User: The target is a flavodoxin-like domain-containing protein from Lactobacillaceae.
Target sequence: MNKQVVYFSNSGNNKRLAQRIADYNGLSAIPIIPTNTYPSNYHELTSRARQERFHHIDVQIHPVKLAKNTDTLILVSPIWYADLPRPVITFLKQLQRPYQRIIFVSDKFMLGFGFCRRTLRKYVPSSTNIEMIAATSNDFSTIISILKNS
Starting minibinder: NEFKRELKELEKRFKYYRDIYAEYESLLEKGGDASVTPEEIIEDLKEVKKFLKNVEKEIKKLIKEELNK

This is the structural model for those sequences.
Amino acid sequence: MNKQVVYFSNSGNNKRLAQRIADYNGLSAIPIIPTNTYPSNYHELTSRARQERFHHIDVQIHPVKLAKNTDTLILVSPIWYADLPRPVITFLKQLQRPYQRIIFVSDKFMLGFGFCRRTLRKYVPSSTNIEMIAATSNDFSTIISILKNS
Amino acid sequence: NEFKRELKELEKRFKYYRDIYAEYESLLEKGGDASVTPEEIIEDLKEVKKFLKNVEKEIKKLIKEELNK
């Protein structure tokens, strides 16, 4: 019944997707914000993302304030080097309570979800149902259908 | 045509995971680092190998379906 939309985005595509999902549900999209801002230069960004990913570098984030009475977390994020970006992992580690359901949504489905399901499972209780949705600008109807049936 | 488009996307996915595999191989040759043990790298390599095998299966399925038209 109650849902929250949380997102991480550097290039804006997943921010726009998160905003569309939140608007459809009458919600706000809550950002995950790293304390050390990622560079805008593509090569610097990808080099940092690569190092963080393969060396399991911990990334600090600003506090994320979540409503207490939600049962579904809609998590919107890019997939970096076949896994969740490290800021998203930090967010998952900081969750104070279990959710009944996490719906992971990404605007990068062409390459598959890689390690993302395994990583989500590591940081959330076994009781949490994990759903994975790939989206593009033209596949929003699939997201709507899943959300309506929840 | 749709066959060529789908095959191109699967080939992109294969190359992507192959590059991930190469990163892990390089890290394993160095013996990992302070944050990543050789055992963890070996487990991740096994998983990437599964991803690569699954993409190969999808490519073979796509080709077989096209040949049966």
């Amino acid at each position: 019944m109650n849902k929250q939309v949380v997102y991480f985005s550097n290039s804006g595509n997943n921010k726009r997707l998160a905003q569309r999902i939140a608007d459809y549900n009458g919600l706000s999209a809550i950002p995950i914000i790293p304390t050390n801002t990622y560079p805008s230069n593509y090569h610097e960004l990808t080099s940092r993302a690569r190092q963080e990913r393969f060396h399991h570098i911990d990334v600090q984030i600003h506090p994320v304030k979540l409503a207490k009475n939600t049962d579904t977390l809609i998590l919107v994020s890019p997939i970096w080097y076949a896994d969740l970006p490290r800021p998203v992992i930090t967010f998952l580690k900081q969750l104070q309570r279990p959710y009944q359901r996490i719906i992971f949504v990404s605007d990068k489905f062409m390459l598959g979800f890689g390690f993302c399901r395994r990583t989500l499972r590591k940081y959330v209780p076994s009781s949490t149902n994990i759903e994975m949705i790939a989206a593009t600008s033209n596949d929003f109807s699939t997201i709507i259908s899943i959300l309506k049936n929840s | 045509n749709e066959f060529k488009r789908e095959l191109k996307e699967l080939e992109k996915r294969f190359k992507y995971y192959r590059d991930i595999y190469a990163e892990y191989e390089s890290l394993l040759e160095k013996g990992g680092d302070a944050s990543v043990t050789p055992e963890e790298i070996i487990e991740d390599l096994k998983e990437v190998k599964k991803f690569l095998k699954n993409v190969e299966k999808e490519i073979k399925k796509l080709i077989k379906e096209e040949l049966n038209k």

Advisor: Every structure and effect on binding here is computed rather than measured.

User: Does Glu23Gln + Val36Leu + Asp44Glu in the binder do anything to binding?

Advisor: Yes, predicted binding weakens sharply. No reliable complex emerges, so the start remains the working design. There, binder Glu23 and Asp44 form salt bridges with target Arg50 and Arg118, while Val36 rests against target His55 and His56. Neutral glutamine cannot keep the Arg50 charge pair, though any of the edits could be responsible.

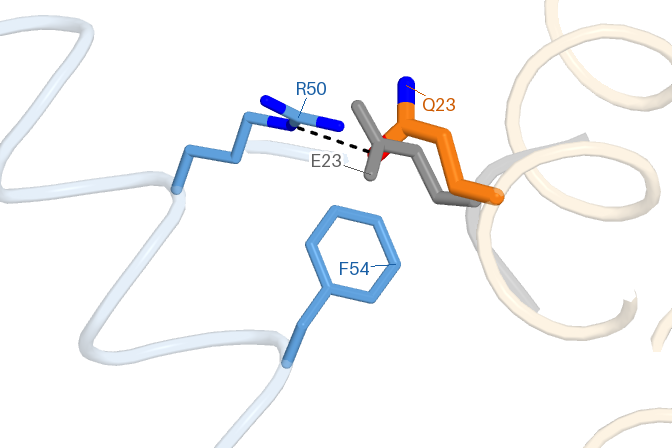
Glu23Gln near target Arg50 and Phe54, with the old side chain gray, the new one orange and target residues blue. These views use one predicted model apiece and draw its polar contacts as dashes; the discussion ignores those that don't recur across predictions.

User: Is Tyr17Val + Asp33Glu + Phe51Gly tolerated without loss of affinity?

Advisor: No, predicted affinity collapses, with no dependable pose. Binder Tyr17 hydrogen-bonds to the target backbone at Leu111 and Gly114, Asp33 bonds to target His55, and Phe51 covers target Gly114 and Phe115. Removing both rings probably hollows out the interface.

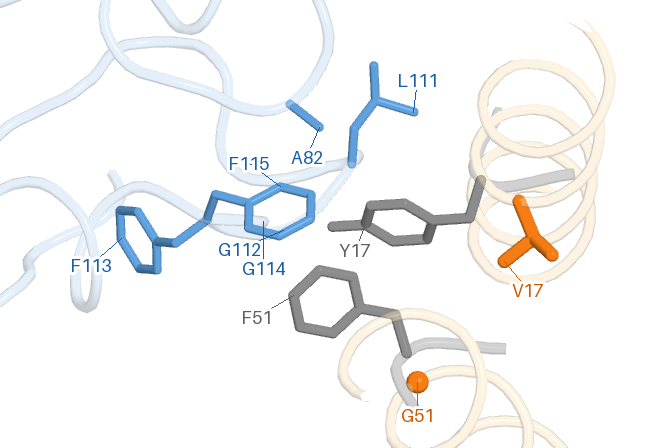
Tyr17Val and Phe51Gly laid onto the earlier pose, near target Leu111, Gly114 and Phe115.

User: Is Ile20Val + Tyr24Val + Glu43Trp a gain or a loss?

Advisor: Seemingly a large loss, and the model cannot settle on a complex. Binder Ile20 and Tyr24 share target Phe54, while Glu43 only grazes target Arg118. Shrinking both neighbors may leave Phe54 poorly covered, but the tryptophan could also interfere.

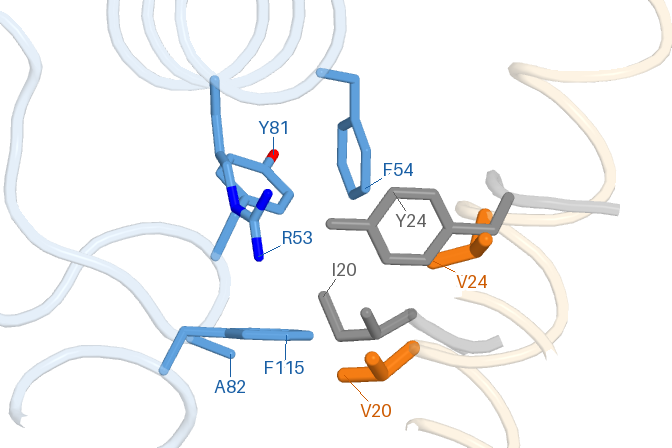
Ile20Val and Tyr24Val laid onto the earlier pose, near target Phe54, Tyr81 and Phe115.

User: Should Lys4Glu + Tyr24Phe + Asn68Ala be considered a gain-of-binding candidate?

Advisor: Yes, it gains predicted binding and becomes the working design. Binder Phe24 gives up tyrosine's hydrogen bond to target Arg53 but keeps a ring against target Phe54, suggesting the hydroxyl is dispensable. Positions 4 and 68 make no lasting target contact, though they may contribute indirectly.

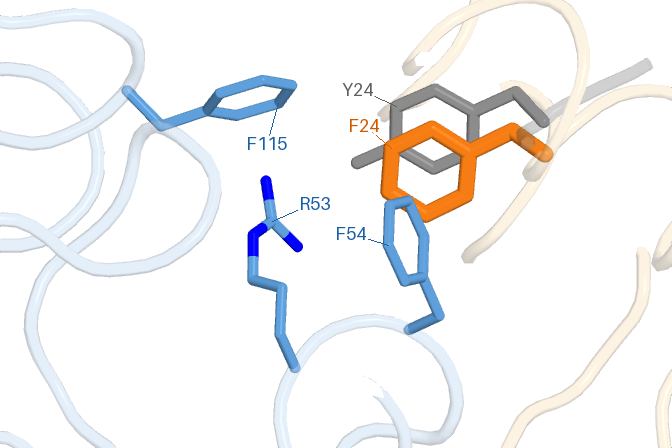
Tyr24Phe near target Arg53, Phe54 and Phe115.

User: What does Arg13Gln do to binding?

Advisor: It strengthens predicted binding and carries forward. In the first helix, arginine bonds to the target's Met110 backbone. Glutamine instead bonds to the backbone of target Phe109 and Leu111 and nestles against the whole Phe109–Leu111 stretch. A shorter, neutral amide seems to fit this loop more closely.

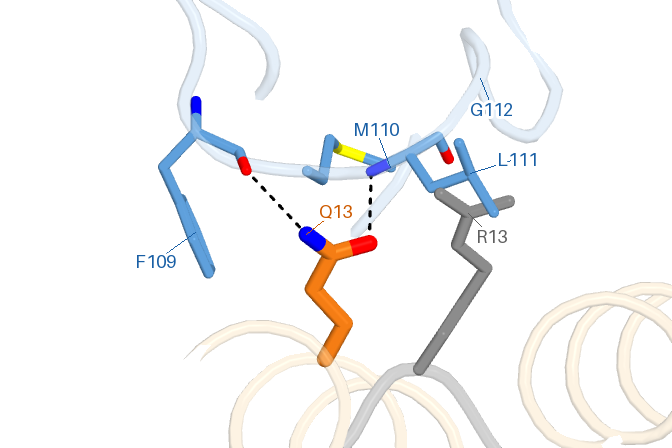
Arg13Gln near target Phe109, Met110 and Leu111.

User: Would ordering Tyr17Lys + Phe24Ile give me a better binder?

Advisor: No, expect a much worse one, with no trustworthy pose. Binder Tyr17 lies against target Met110 and bonds to the neighboring Leu111 backbone, while Phe24 now meets target Phe54 and Phe115. The replacements probably cannot reproduce those broad aromatic contacts.

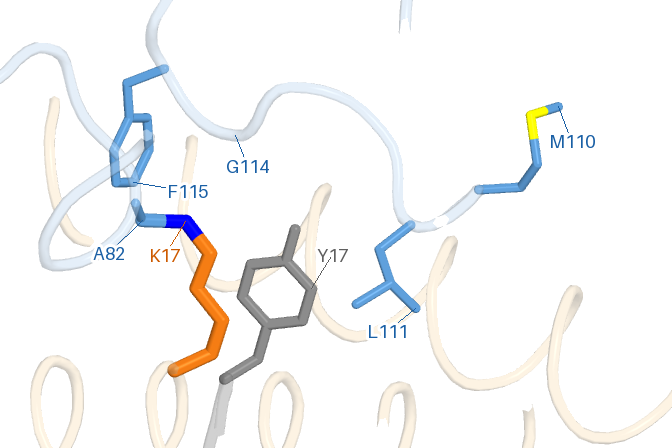
Tyr17Lys near target Met110, Leu111 and Gly114.

User: Does Tyr17Leu + Ile20Arg do anything to binding?

Advisor: Yes, modelled binding weakens drastically, and the pose becomes uncertain. Leucine cannot make Tyr17's side-chain hydrogen bond, and arginine brings charge where Ile20 sits among target Phe54, Tyr81 and Ala82. Either could be costly.

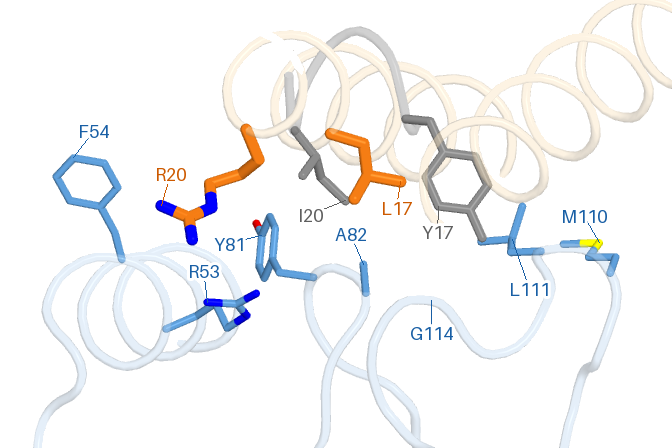
Tyr17Leu and Ile20Arg near target Phe54, Tyr81, Ala82 and Leu111.

User: Is Glu9Lys + Ser35Asn tolerated?

Advisor: Yes, predicted affinity even improves, and both edits join the working design. In the binder's loop, Ser35 only brushes target His55 and His56, whereas Asn35 forms hydrogen bonds with both. That plausibly helps, although Lys9, which has no stable target contact, is not tested separately.

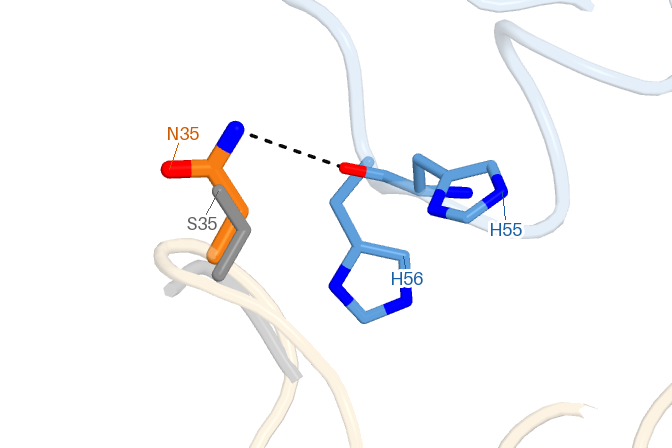
Ser35Asn near target His55 and His56.

User: Is Ile20Glu + Glu40His a gain or a loss?

Advisor: A heavy predicted loss, leaving no convincing complex. Binder Glu40 hardly reaches target His56, so the likelier cause is a carboxylate in Ile20's hydrophobic site, where shedding water is expensive.

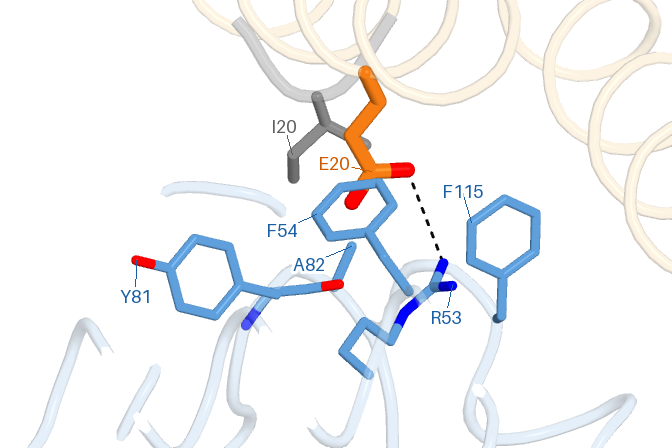
Ile20Glu near target Phe54, Tyr81 and Ala82.

User: Does Tyr16Arg + Glu23Thr + Val48Glu count as a gain?

Advisor: No, it loses much of its predicted binding, and its placement is unresolved. The edits remove binder Tyr16's ring from target Phe109 and Met110, eliminate the salt bridge to target Arg50, and put charge where Val48 meets target Phe115. Their effects cannot be separated.

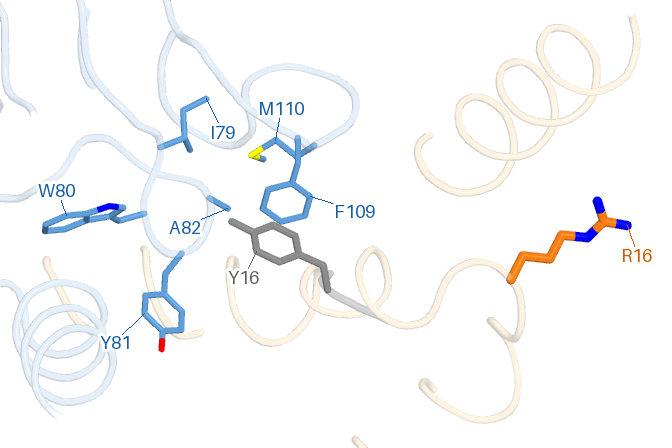
Tyr16Arg laid onto the earlier pose, near target Ala82, Phe109 and Met110.

User: What does Glu23Phe + Phe51Leu do to binding?

Advisor: It weakens computed binding. Binder Phe23 still touches target Phe54 but loses the salt bridge to target Arg50, while Leu51 keeps contact with target Gly114 and Phe115. The missing charge pair is a reasonable suspect, though binder Tyr17 also loses its hydrogen bond.

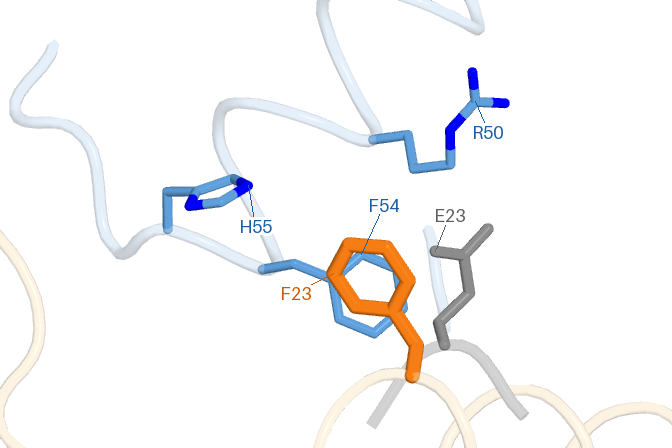
Glu23Phe near target Arg50 and Phe54.

User: Would Tyr16Ile + Phe51Leu give me a better binder?

Advisor: No, a predicted equivalent, so the working design stays. Binder Ile16 loses tyrosine's packing and its bond to the target's Ala82 backbone, while Leu51 still covers target Gly114 and Phe115. New contacts, such as binder Leu10 with target Leu111, may compensate. Leucine's tolerance here points toward Glu23Phe in the previous loss.

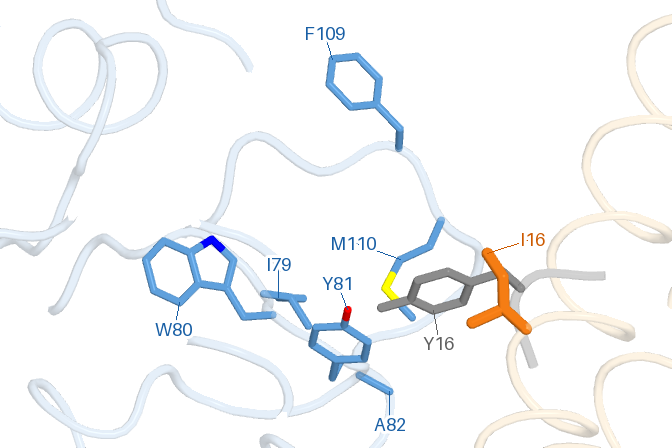
Tyr16Ile near target Ala82, Phe109 and Met110.

User: Does Tyr16Phe + Asp44Leu do anything to binding?

Advisor: Yes, predicted binding falls steeply, without a credible pose. Phenylalanine lacks Tyr16's hydroxyl, and leucine cannot replace Asp44's salt bridge to target Arg118. Since the previous candidate manages without Tyr16, suspicion falls mainly on Asp44Leu.

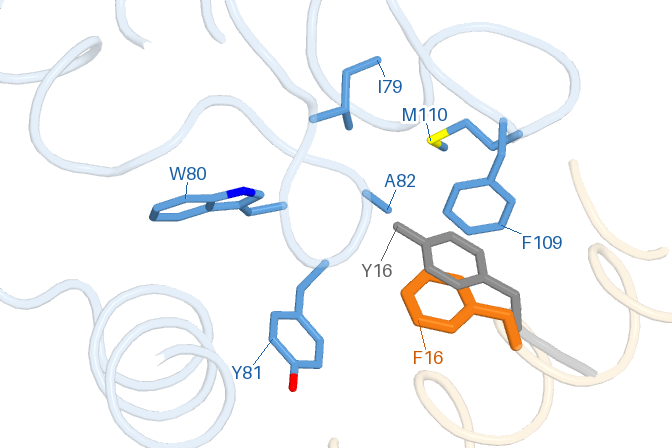
Tyr16Phe laid onto the earlier pose, near target Ala82, Phe109 and Met110.

User: Is Glu40Tyr tolerated?

Advisor: No, predicted affinity drops. Glutamate only skims target His56, whereas tyrosine rests against it and hydrogen-bonds to target Lys122. These added contacts do not explain the loss.

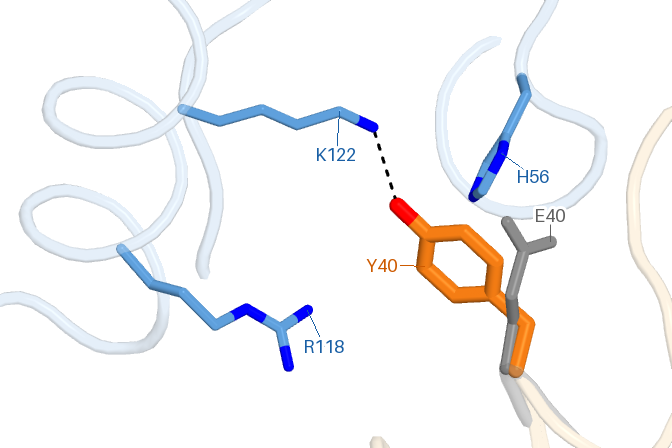
Glu40Tyr near target His56, Arg118 and Lys122.

User: Is Ile20Val + Asp33Ser a gain or a loss?

Advisor: A predicted gain, giving a new working design. Binder Val20 retains target Phe54, Tyr81 and Ala82, and Ser33 preserves the hydrogen bond to target His55. Binder Val55 now reaches target Leu111, so smaller side chains may let the partners settle together, though neither edit can be credited alone. Valine at 20 also seems insufficient to explain the loss with Tyr24Val and Glu43Trp.

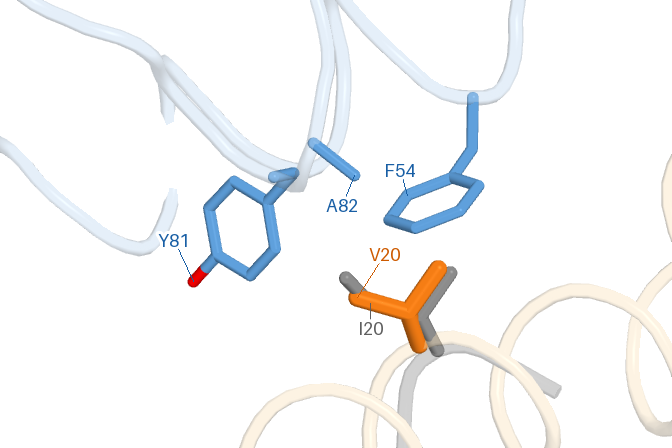
Ile20Val near target Phe54, Tyr81 and Ala82.

User: Should Ser33Arg be considered a gain-of-binding candidate?

Advisor: No, it loses predicted binding. Arginine still touches target His55 but lacks the hydrogen bond that serine and aspartate make. This loop position seems to suit a short polar side chain.

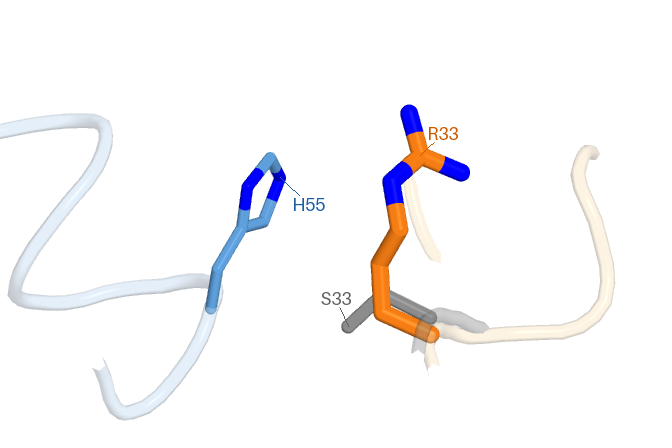
Ser33Arg near target His55.

User: What does Phe51Gln do to binding?

Advisor: It greatly weakens predicted binding. Glutamine keeps contact with target Gly114 but loses target Phe115, and binder Lys12 and Gln13 part from target Phe109. Since leucine preserves the Phe115 contact, this second-helix position probably needs hydrophobic bulk more than a ring.

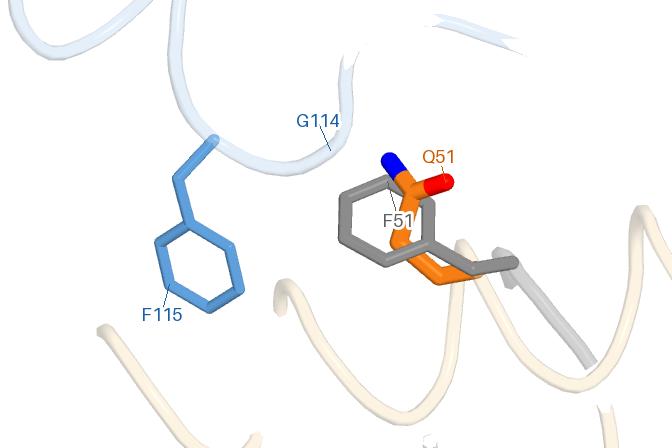
Phe51Gln near target Gly114 and Phe115.

User: Would Gln13Tyr + Asn35Met give me a better binder?

Advisor: No, a far worse one is predicted. Binder Tyr13 keeps glutamine's contacts, but Met35 loses the bond to the target's His56 backbone. Binder Lys12 and Tyr16 also leave target Phe109, perhaps displaced by the larger ring. Either edit could be responsible.

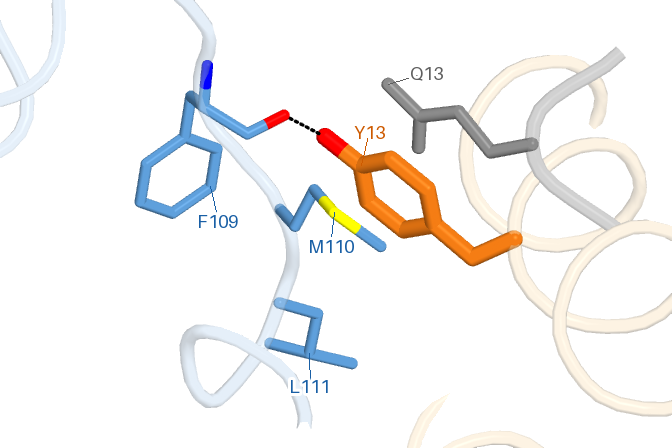
Gln13Tyr near target Phe109, Met110 and Leu111.

User: Does Gln13Asn do anything to binding?

Advisor: Not really, it is predicted to be neutral, so Gln13 stays. Asparagine loses target Phe109 but still touches target Met110 and Leu111, bonding to the latter's backbone instead. Either amide seems to suit this loop.

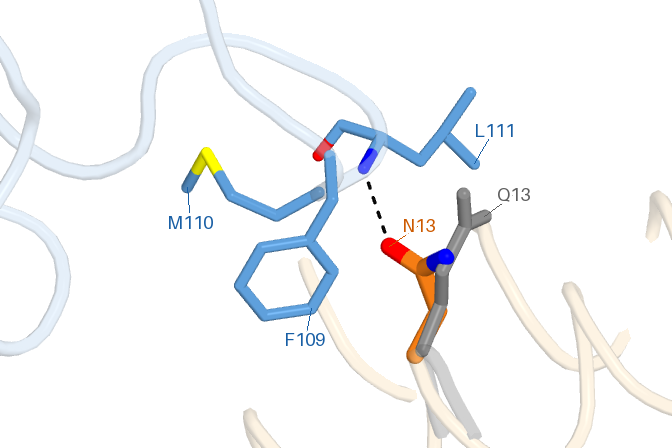
Gln13Asn near target Phe109, Met110 and Leu111.

User: Which design is best overall?

Advisor: The one carrying Lys4Glu + Glu9Lys + Arg13Gln + Ile20Val + Tyr24Phe + Asp33Ser + Ser35Asn + Asn68Ala. It is predicted to bind far better than the start, with a confidently modelled interface.
Final sequence: NEFERELKKLEKQFKYYRDVYAEFESLLEKGGSANVTPEEIIEDLKEVKKFLKNVEKEIKKLIKEELAK

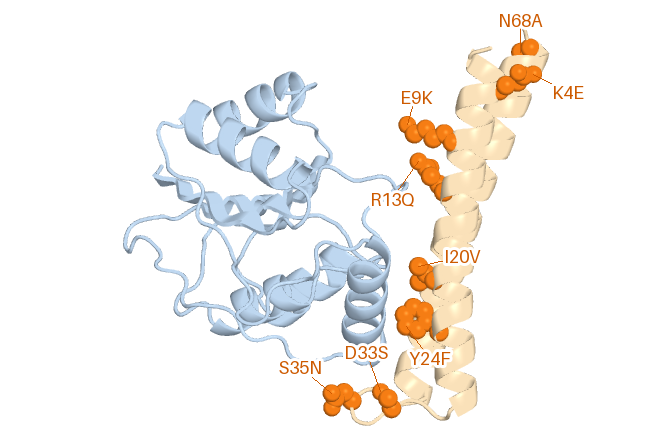
The final complex, with the target pale blue, the binder pale orange and side chains that differ from the start as orange spheres.

User: What does this target want from a binder?

Advisor: The predictions favor a hydrophobic center: a compact nonpolar residue at binder position 20 against target Phe54, Tyr81 and Ala82, phenylalanine at 24 between target Phe54 and Phe115, and phenylalanine or leucine at 51, beside Val48, over target Phe115. Along the target's Phe109–Leu111 loop, they favor an amide at 13 and tyrosine at 17, while Tyr16 appears more replaceable.

At the edges, they favor Glu23 and Asp44 opposite target Arg50 and Arg118, and short polar residues at 33 and 35 beside target His55 and His56. They disfavor charge at 20, glutamine at 51, arginine at 33, tyrosine at 40 and removal of either salt bridge. The lessons for 13, 33, 40 and 51 have support from single edits, while the rest are inferred from combinations.